A phenylalanine flanked by leucine, lysine and glutamate on a helix marked the binding site on the target, the Flavobacterium tRNA(fMet)-specific endonuclease VapC. The binder was a 115-residue nanobody. All structures and binding effects here are model predictions, and experiments might show otherwise.

Target sequence: MNGNSIVLDTNIILYLLNGDEQLSAILSGMELFVSVISEIELLGYNGIGEDDKLKIKFFLSECSIISLDNEVKELSIKIKQKFKVKTPDAIIASTAIFFNLPLITADKGFEKISDLDLMIYQV

Starting nanobody: QVQLQESGGGLVQAGGSLRLSCAVSGILVDKNQMYWYRQAPGKQRELVAIINPRGDTAYADSAKGRFTISRDNTKNTVYLQMDNLKPEDTAVYYCNAVSDGRSYWGQGTQVTVSS

This is the structural model for those sequences.
Amino acid sequence: MNGNSIVLDTNIILYLLNGDEQLSAILSGMELFVSVISEIELLGYNGIGEDDKLKIKFFLSECSIISLDNEVKELSIKIKQKFKVKTPDAIIASTAIFFNLPLITADKGFEKISDLDLMIYQV
Amino acid sequence: QVQLQESGGGLVQAGGSLRLSCAVSGILVDKNQMYWYRQAPGKQRELVAIINPRGDTAYADSAKGRFTISRDNTKNTVYLQMDNLKPEDTAVYYCNAVSDGRSYWGQGTQVTVSS
């Protein structure tokens, strides 16, 4: 499993929506997974306009959205206990770990989570 | 350099149809996400339609069911077919693309729908 599947963090989605051609090429042909936490962060932003909602919903409709089920929740609790990370980051990392998928992000703060298969995208 | 040029606007009676064209150079319409926007007098510019490289489309609620975005890859051109036009559709229509963090706009084409 997982040869062509990857979890995107929230900022990676924003870079793609802003036309990052290099990132688009890296992800071309892959199955894109997104935690429901990233969906909430993107669509729940205070002051979000209708145009941005349409763009984000359109992008997300082409991804697999992963809910916060009991197993990801329990792993997130363990990750927070071990690594002193904020709750959203723990859930995103735990989603990737539980499904045995790499996580692509520009946030080096994920590097401390040793169980995580991490791809750092430099912007 | 990326250039976008809209055409096909004009005056039409309510219930009529128009087809807008956007001729594109400097980027490929089948490799970039393409957009139509519009701006009515005194209003903010609003997104109308999206087409992505795979050919999938999305529409604002005001356009759904009446407008169709499409493209011709050999002519590197994006279209907006507008049917059952209403006076509320009166606006300047703009073609748009975003590439490498930069937004590119055409000059716009005026659509005027009379009652």

Residues are numbered sequentially along each chain, without an antibody numbering scheme. Initially, CDR2 covered target F58 and reached E62, CDR1 and framework residues met target D51, L54 and K55, and CDR3 lay along target N18 to E21. Each mutant was compared with its parent, the best design up to that point.

## Mutant 1

Y35M/I50L/D100I was predicted to hurt binding severely. In the parent, Y35 (CDR1) touched target K55, I50 (CDR2) lay against target L54, K55 and F58, and D100 (CDR3) hydrogen-bonded to the target backbone at G19 and E21. The mutant could not be placed reliably, leaving the cause unresolved.

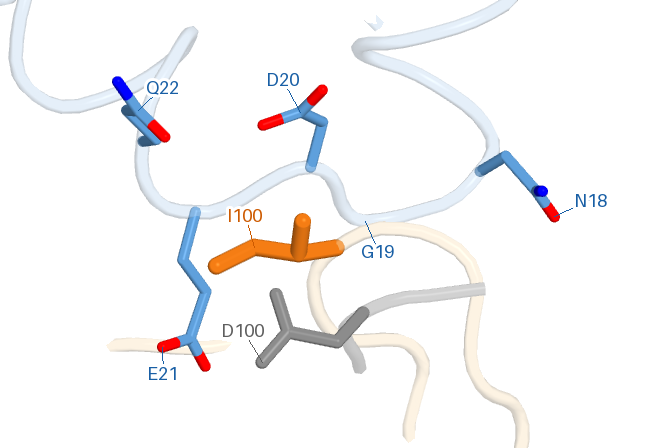
D100I superposed on the parent's pose near target N18 to Q22, with the old side chain gray, the new one orange and target residues blue. The close-ups each come from a single predicted structure, whose polar contacts are dashed; a bond that most other predictions lack is treated as absent in the text.

## Mutant 2

N32H/V98I strengthened the modelled interaction. In CDR1, N32 had only grazed target E21, whereas H32 packed against it and formed a hydrogen bond, a plausible source of the gain. In CDR3, the larger I98 kept valine's contact with target N18. Both mutations were carried forward.

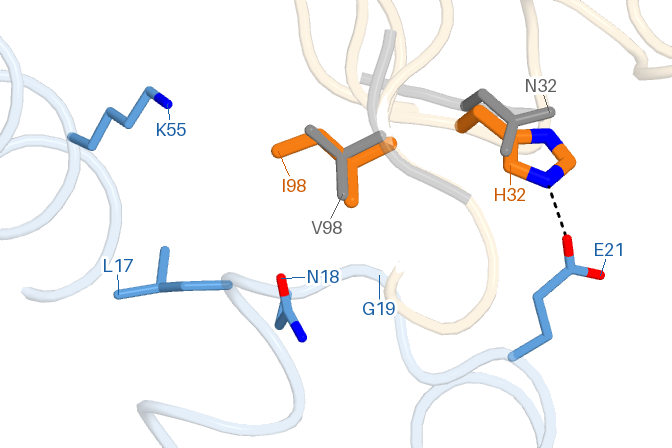
N32H and V98I with target L17, N18, G19, E21 and K55.

## Mutant 3

The binder carrying I50S/R54G fell far below the parent in predicted binding, and its position was uncertain. These CDR2 mutations removed the hydrophobic side chain over target F58 and the arginine that formed a salt bridge with target E62. Either loss could have mattered.

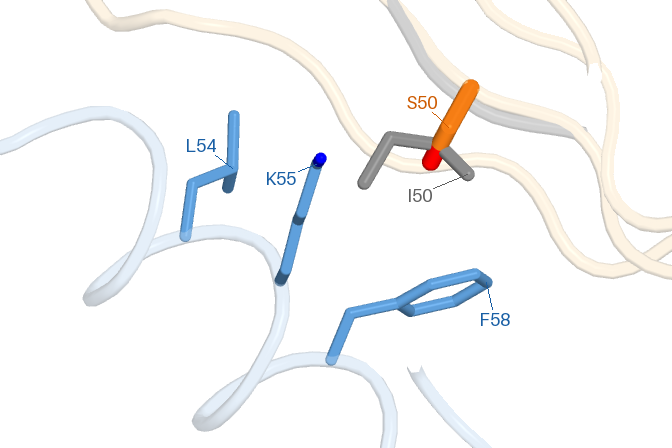
I50S superposed on the parent's pose, with target L54, K55 and F58.

## Mutant 4

With R54F/D56G, the binder was expected to attach much less firmly. F54 touched target S28 in place of the salt bridge to E62. G56 shed a repulsion with target E62 but also most of aspartate's packing against it and F58. CDR3 lost hydrogen bonds to target E21 too, suggesting a wider disturbance.

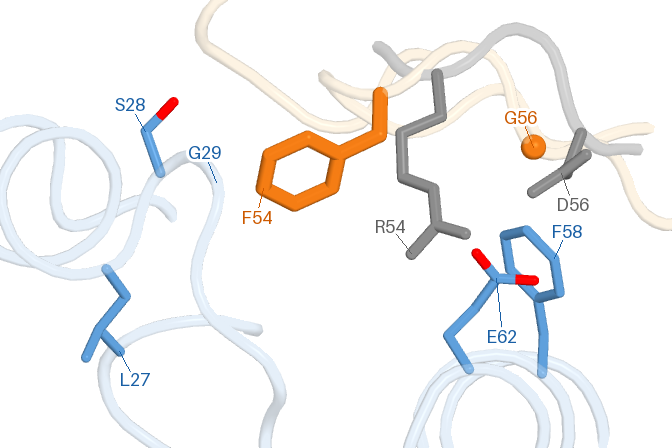
R54F and D56G with target L27, S28, G29, F58 and E62.

## Mutant 5

Following Q33M/N52V/D100Y, predicted binding was far worse, and no dependable arrangement emerged. In the parent, Q33 (CDR1) skimmed target F58, while N52 (CDR2) rested on it and hydrogen-bonded to target E62. Valine cannot make that side-chain bond, and tyrosine may have crowded the target loop at G19.

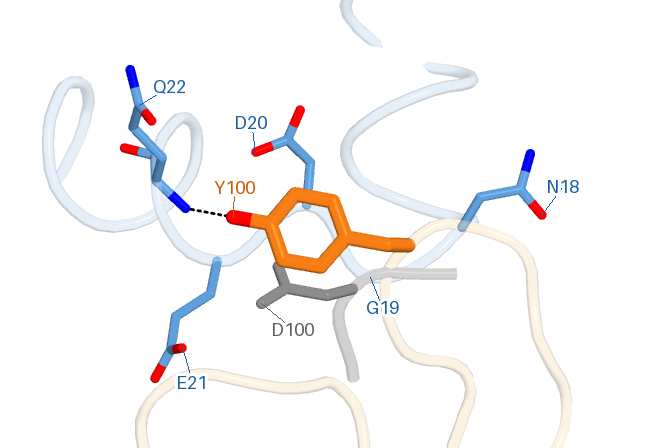
D100Y with target N18 to Q22.

## Mutant 6

Computationally, Y59H/I98A bound very unfavorably compared with the parent. H59 (CDR2) remained marginal to target L54, and A98 still touched target N18. Elsewhere, N52 lost its hydrogen bond to target E62, and D100 lost its hold on target E21. The mutated side chains may therefore have supported the binder's loops.

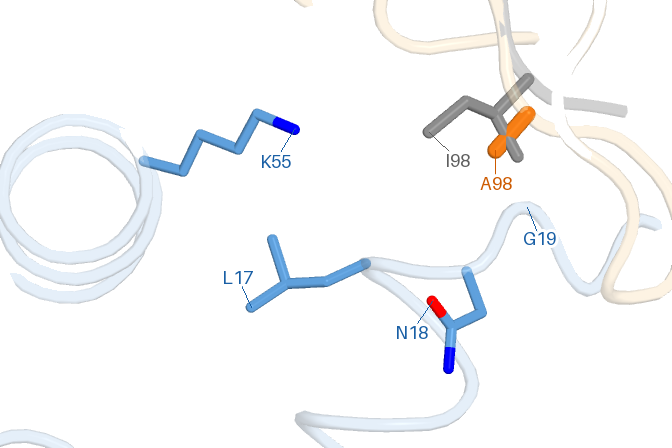
I98A with target L17, N18, G19 and K55.

## Mutant 7

A58P/S103E greatly impaired predicted binding and left the complex poorly defined. Binder A58 (CDR2) had packed against target F58, while S103 (CDR3) had no stable contact. Proline may have distorted the backbone, or glutamate may have been unwelcome near an acidic site.

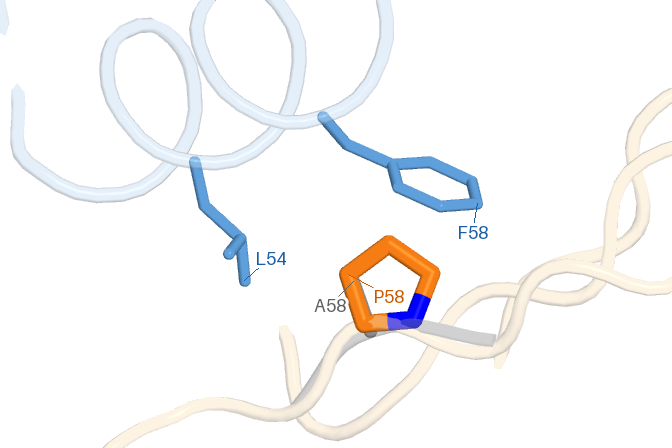
A58P superposed on the parent's pose, with target L54 and F58.

## Mutant 8

N52E/S99V sharply weakened the computed interaction. E52 stayed on target F58 but replaced a hydrogen bond to E62 with a like-charge encounter, and the salt bridge from binder R54 disappeared. In CDR3, V99 merely packed against target E21, where serine had hydrogen-bonded. Charge repulsion probably contributed.

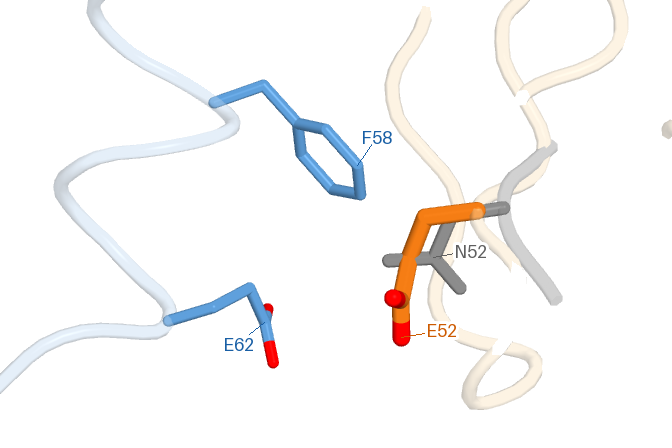
N52E with target F58 and E62.

## Mutant 9

The Y59V/D100A mutant substantially underperformed the parent in modelled binding. V59 gave up tyrosine's faint contact with target L54. A100 kept the backbone hydrogen bond to target G19 and removed repulsion with D20 and E21, but lost both packing and hydrogen bonding at E21. Any benefit from removing the charge was apparently outweighed.

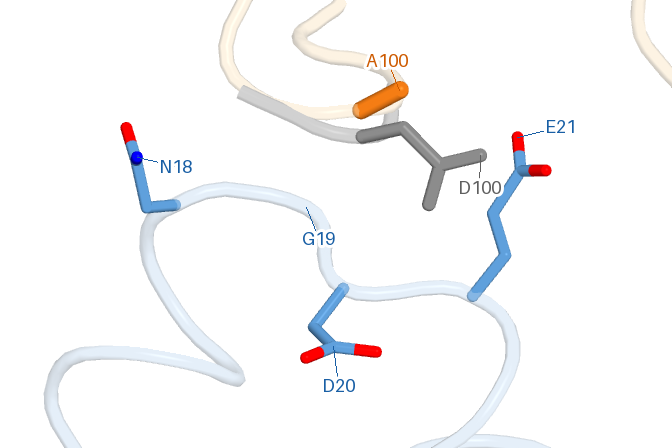
D100A with target N18 to E21.

## Mutant 10

Carrying A58L/S99H, the binder was predicted to attach far more weakly, with no trustworthy placement. Both mutations enlarged small contact residues: alanine against target F58, and the serine hydrogen-bonded to target E21. Crowding by leucine was one possible explanation.

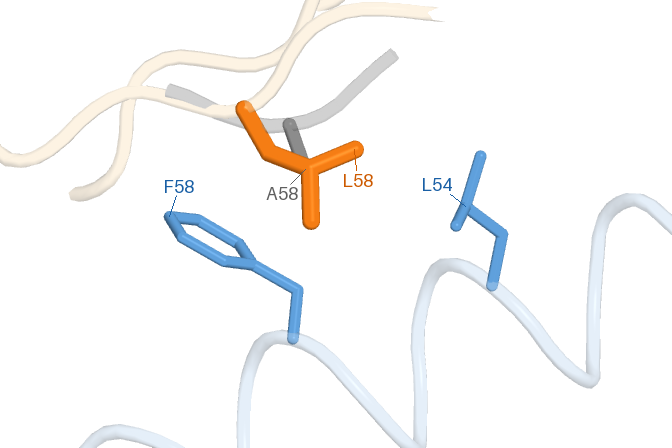
A58L with target L54 and F58.

## Mutant 11

After R54K/D100N, the target was predicted to be bound better. K54 preserved the salt bridge to target E62. N100 retained aspartate's hydrogen bonds to the target backbone at G19 and E21, and its packing on E21, without repelling D20 and E21. Keeping the shape while removing the charge likely helped, although the mutations were not tested separately. Both entered the parent.

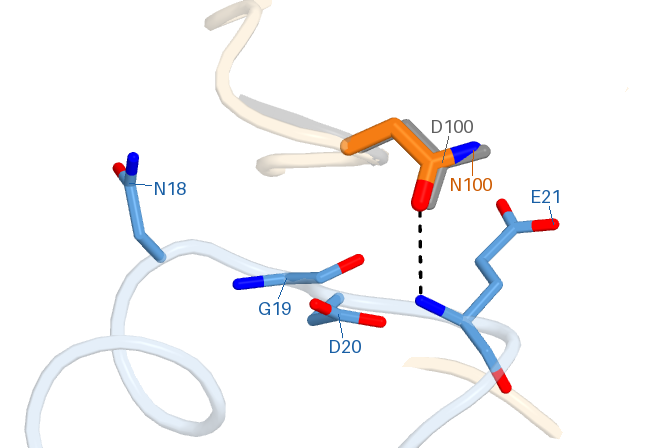
D100N with target N18 to E21.

## Mutant 12

Computationally, T57R/A58N bound less well than the parent. In CDR2, R57 only brushed target F58, as threonine had, and N58 packed against it, as alanine had. These contacts did not explain the decline.

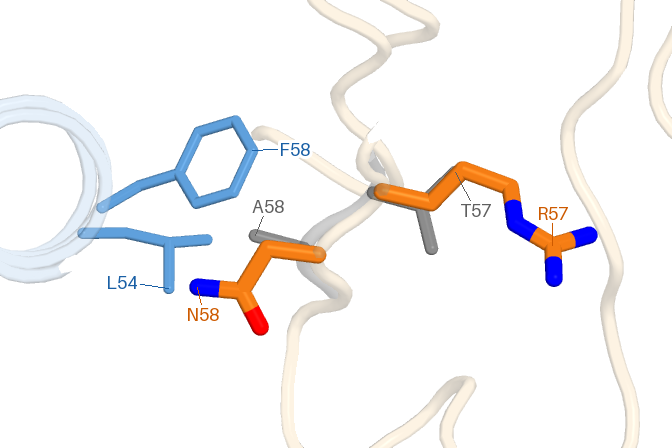
T57R and A58N with target L54 and F58.

## Mutant 13

Y35H/Y59S badly hurt predicted binding, and the binder's location became unclear. Y35 had lain against target K55, whose long side chain suits an aromatic face, while Y59 scarcely reached target L54. Either tyrosine might also have stabilized the binder itself.

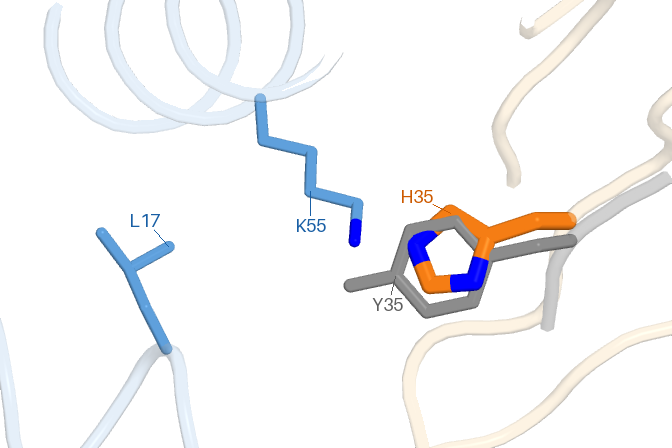
Y35H with target L17 and K55.

## Mutant 14

H32Y/S99K left the predicted interaction about the same. Y32 reproduced histidine's hydrogen bond and packing with target E21. K99 lost serine's hydrogen bond to E21 and made only glancing contacts. Binder Q33 gained packing on target F58 while N100 lost it on E21, perhaps balancing out. The parent was retained.

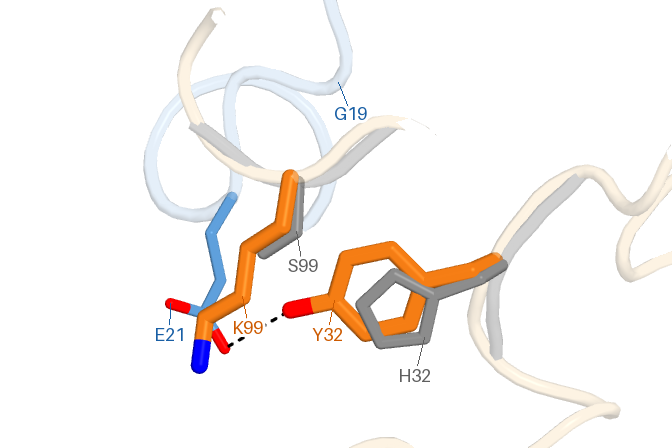
H32Y and S99K with target G19 and E21.

## Mutant 15

The binder carrying I27L/I50E lagged far behind the parent in predicted binding and could not be positioned with confidence. I27 (CDR1) had been peripheral to target E21, whereas I50 packed against target K55 and F58. Burying a carboxylate against that ring would probably be costly, even with a lysine nearby.

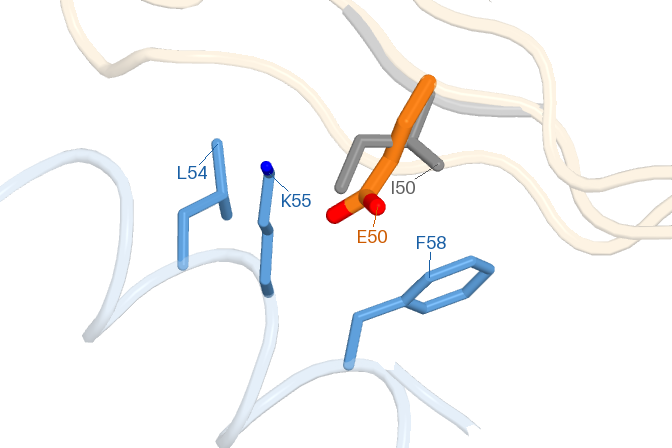
I50E superposed on the parent's pose, with target L54, K55 and F58.

## Mutant 16

With Q33Y/D56R/S99K, the binder was expected to attach more firmly. Y33 packed against target F58, which glutamine had only skimmed. R56 kept aspartate's packing on target F58 and E62 and turned repulsion with E62 into a salt bridge, while binder N52 and K54 lost their bonds to that glutamate. K99 traded serine's hydrogen bond to target E21 for packing, and N100 gained a hydrogen bond to E21. Better ring coverage and charge matching plausibly drove the gain. All three mutations were kept.

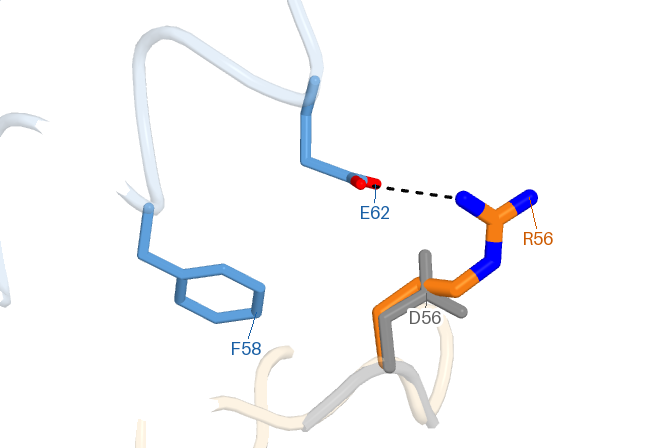
D56R with target F58 and E62.

## Final design and target preferences

Mutant 16 was the best design overall, carrying N32H/Q33Y/R54K/D56R/V98I/S99K/D100N. It had a confidently modelled interface and was predicted to bind far better than the starting nanobody.

Final sequence: QVQLQESGGGLVQAGGSLRLSCAVSGILVDKHYMYWYRQAPGKQRELVAIINPKGRTAYADSAKGRFTISRDNTKNTVYLQMDNLKPEDTAVYYCNAIKNGRSYWGQGTQVTVSS

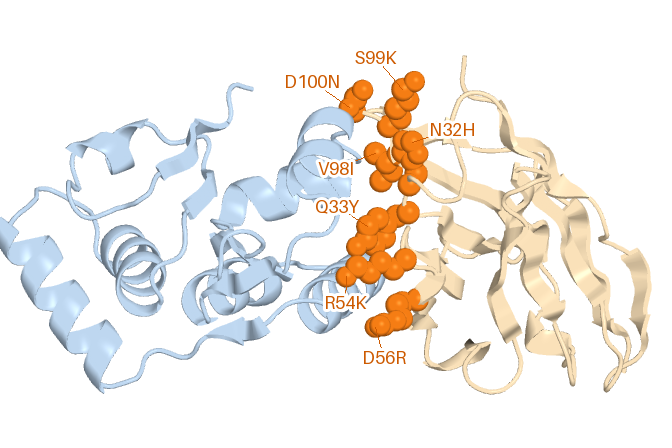
The final complex, with the target pale blue, the binder pale orange and side chains that differ from the start as orange spheres.

Because mutations always came in groups, preferences at individual positions remained inferences. Around target F58, the predictions favored aromatic Y33, hydrophobic I50, neutral N52 and small A58 on the binder. Target E62 was best met by a positive partner, supplied first from binder position 54 and finally by R56.

Along target N18 to E21, the predictions favored a hydrogen-bonding ring at binder position 32, isoleucine at 98 and neutral, polar asparagine at 100, with backbone hydrogen bonds from N100 and G101. Binder Y35, Y37 and L47 held target K55, with L47 also reaching D51 and L54.

The predictions argued against acidic side chains facing target D20, E21 or E62, against hydrophobic replacements at binder position 100, and against replacing Y35, I50, A58 or even the peripheral Y59.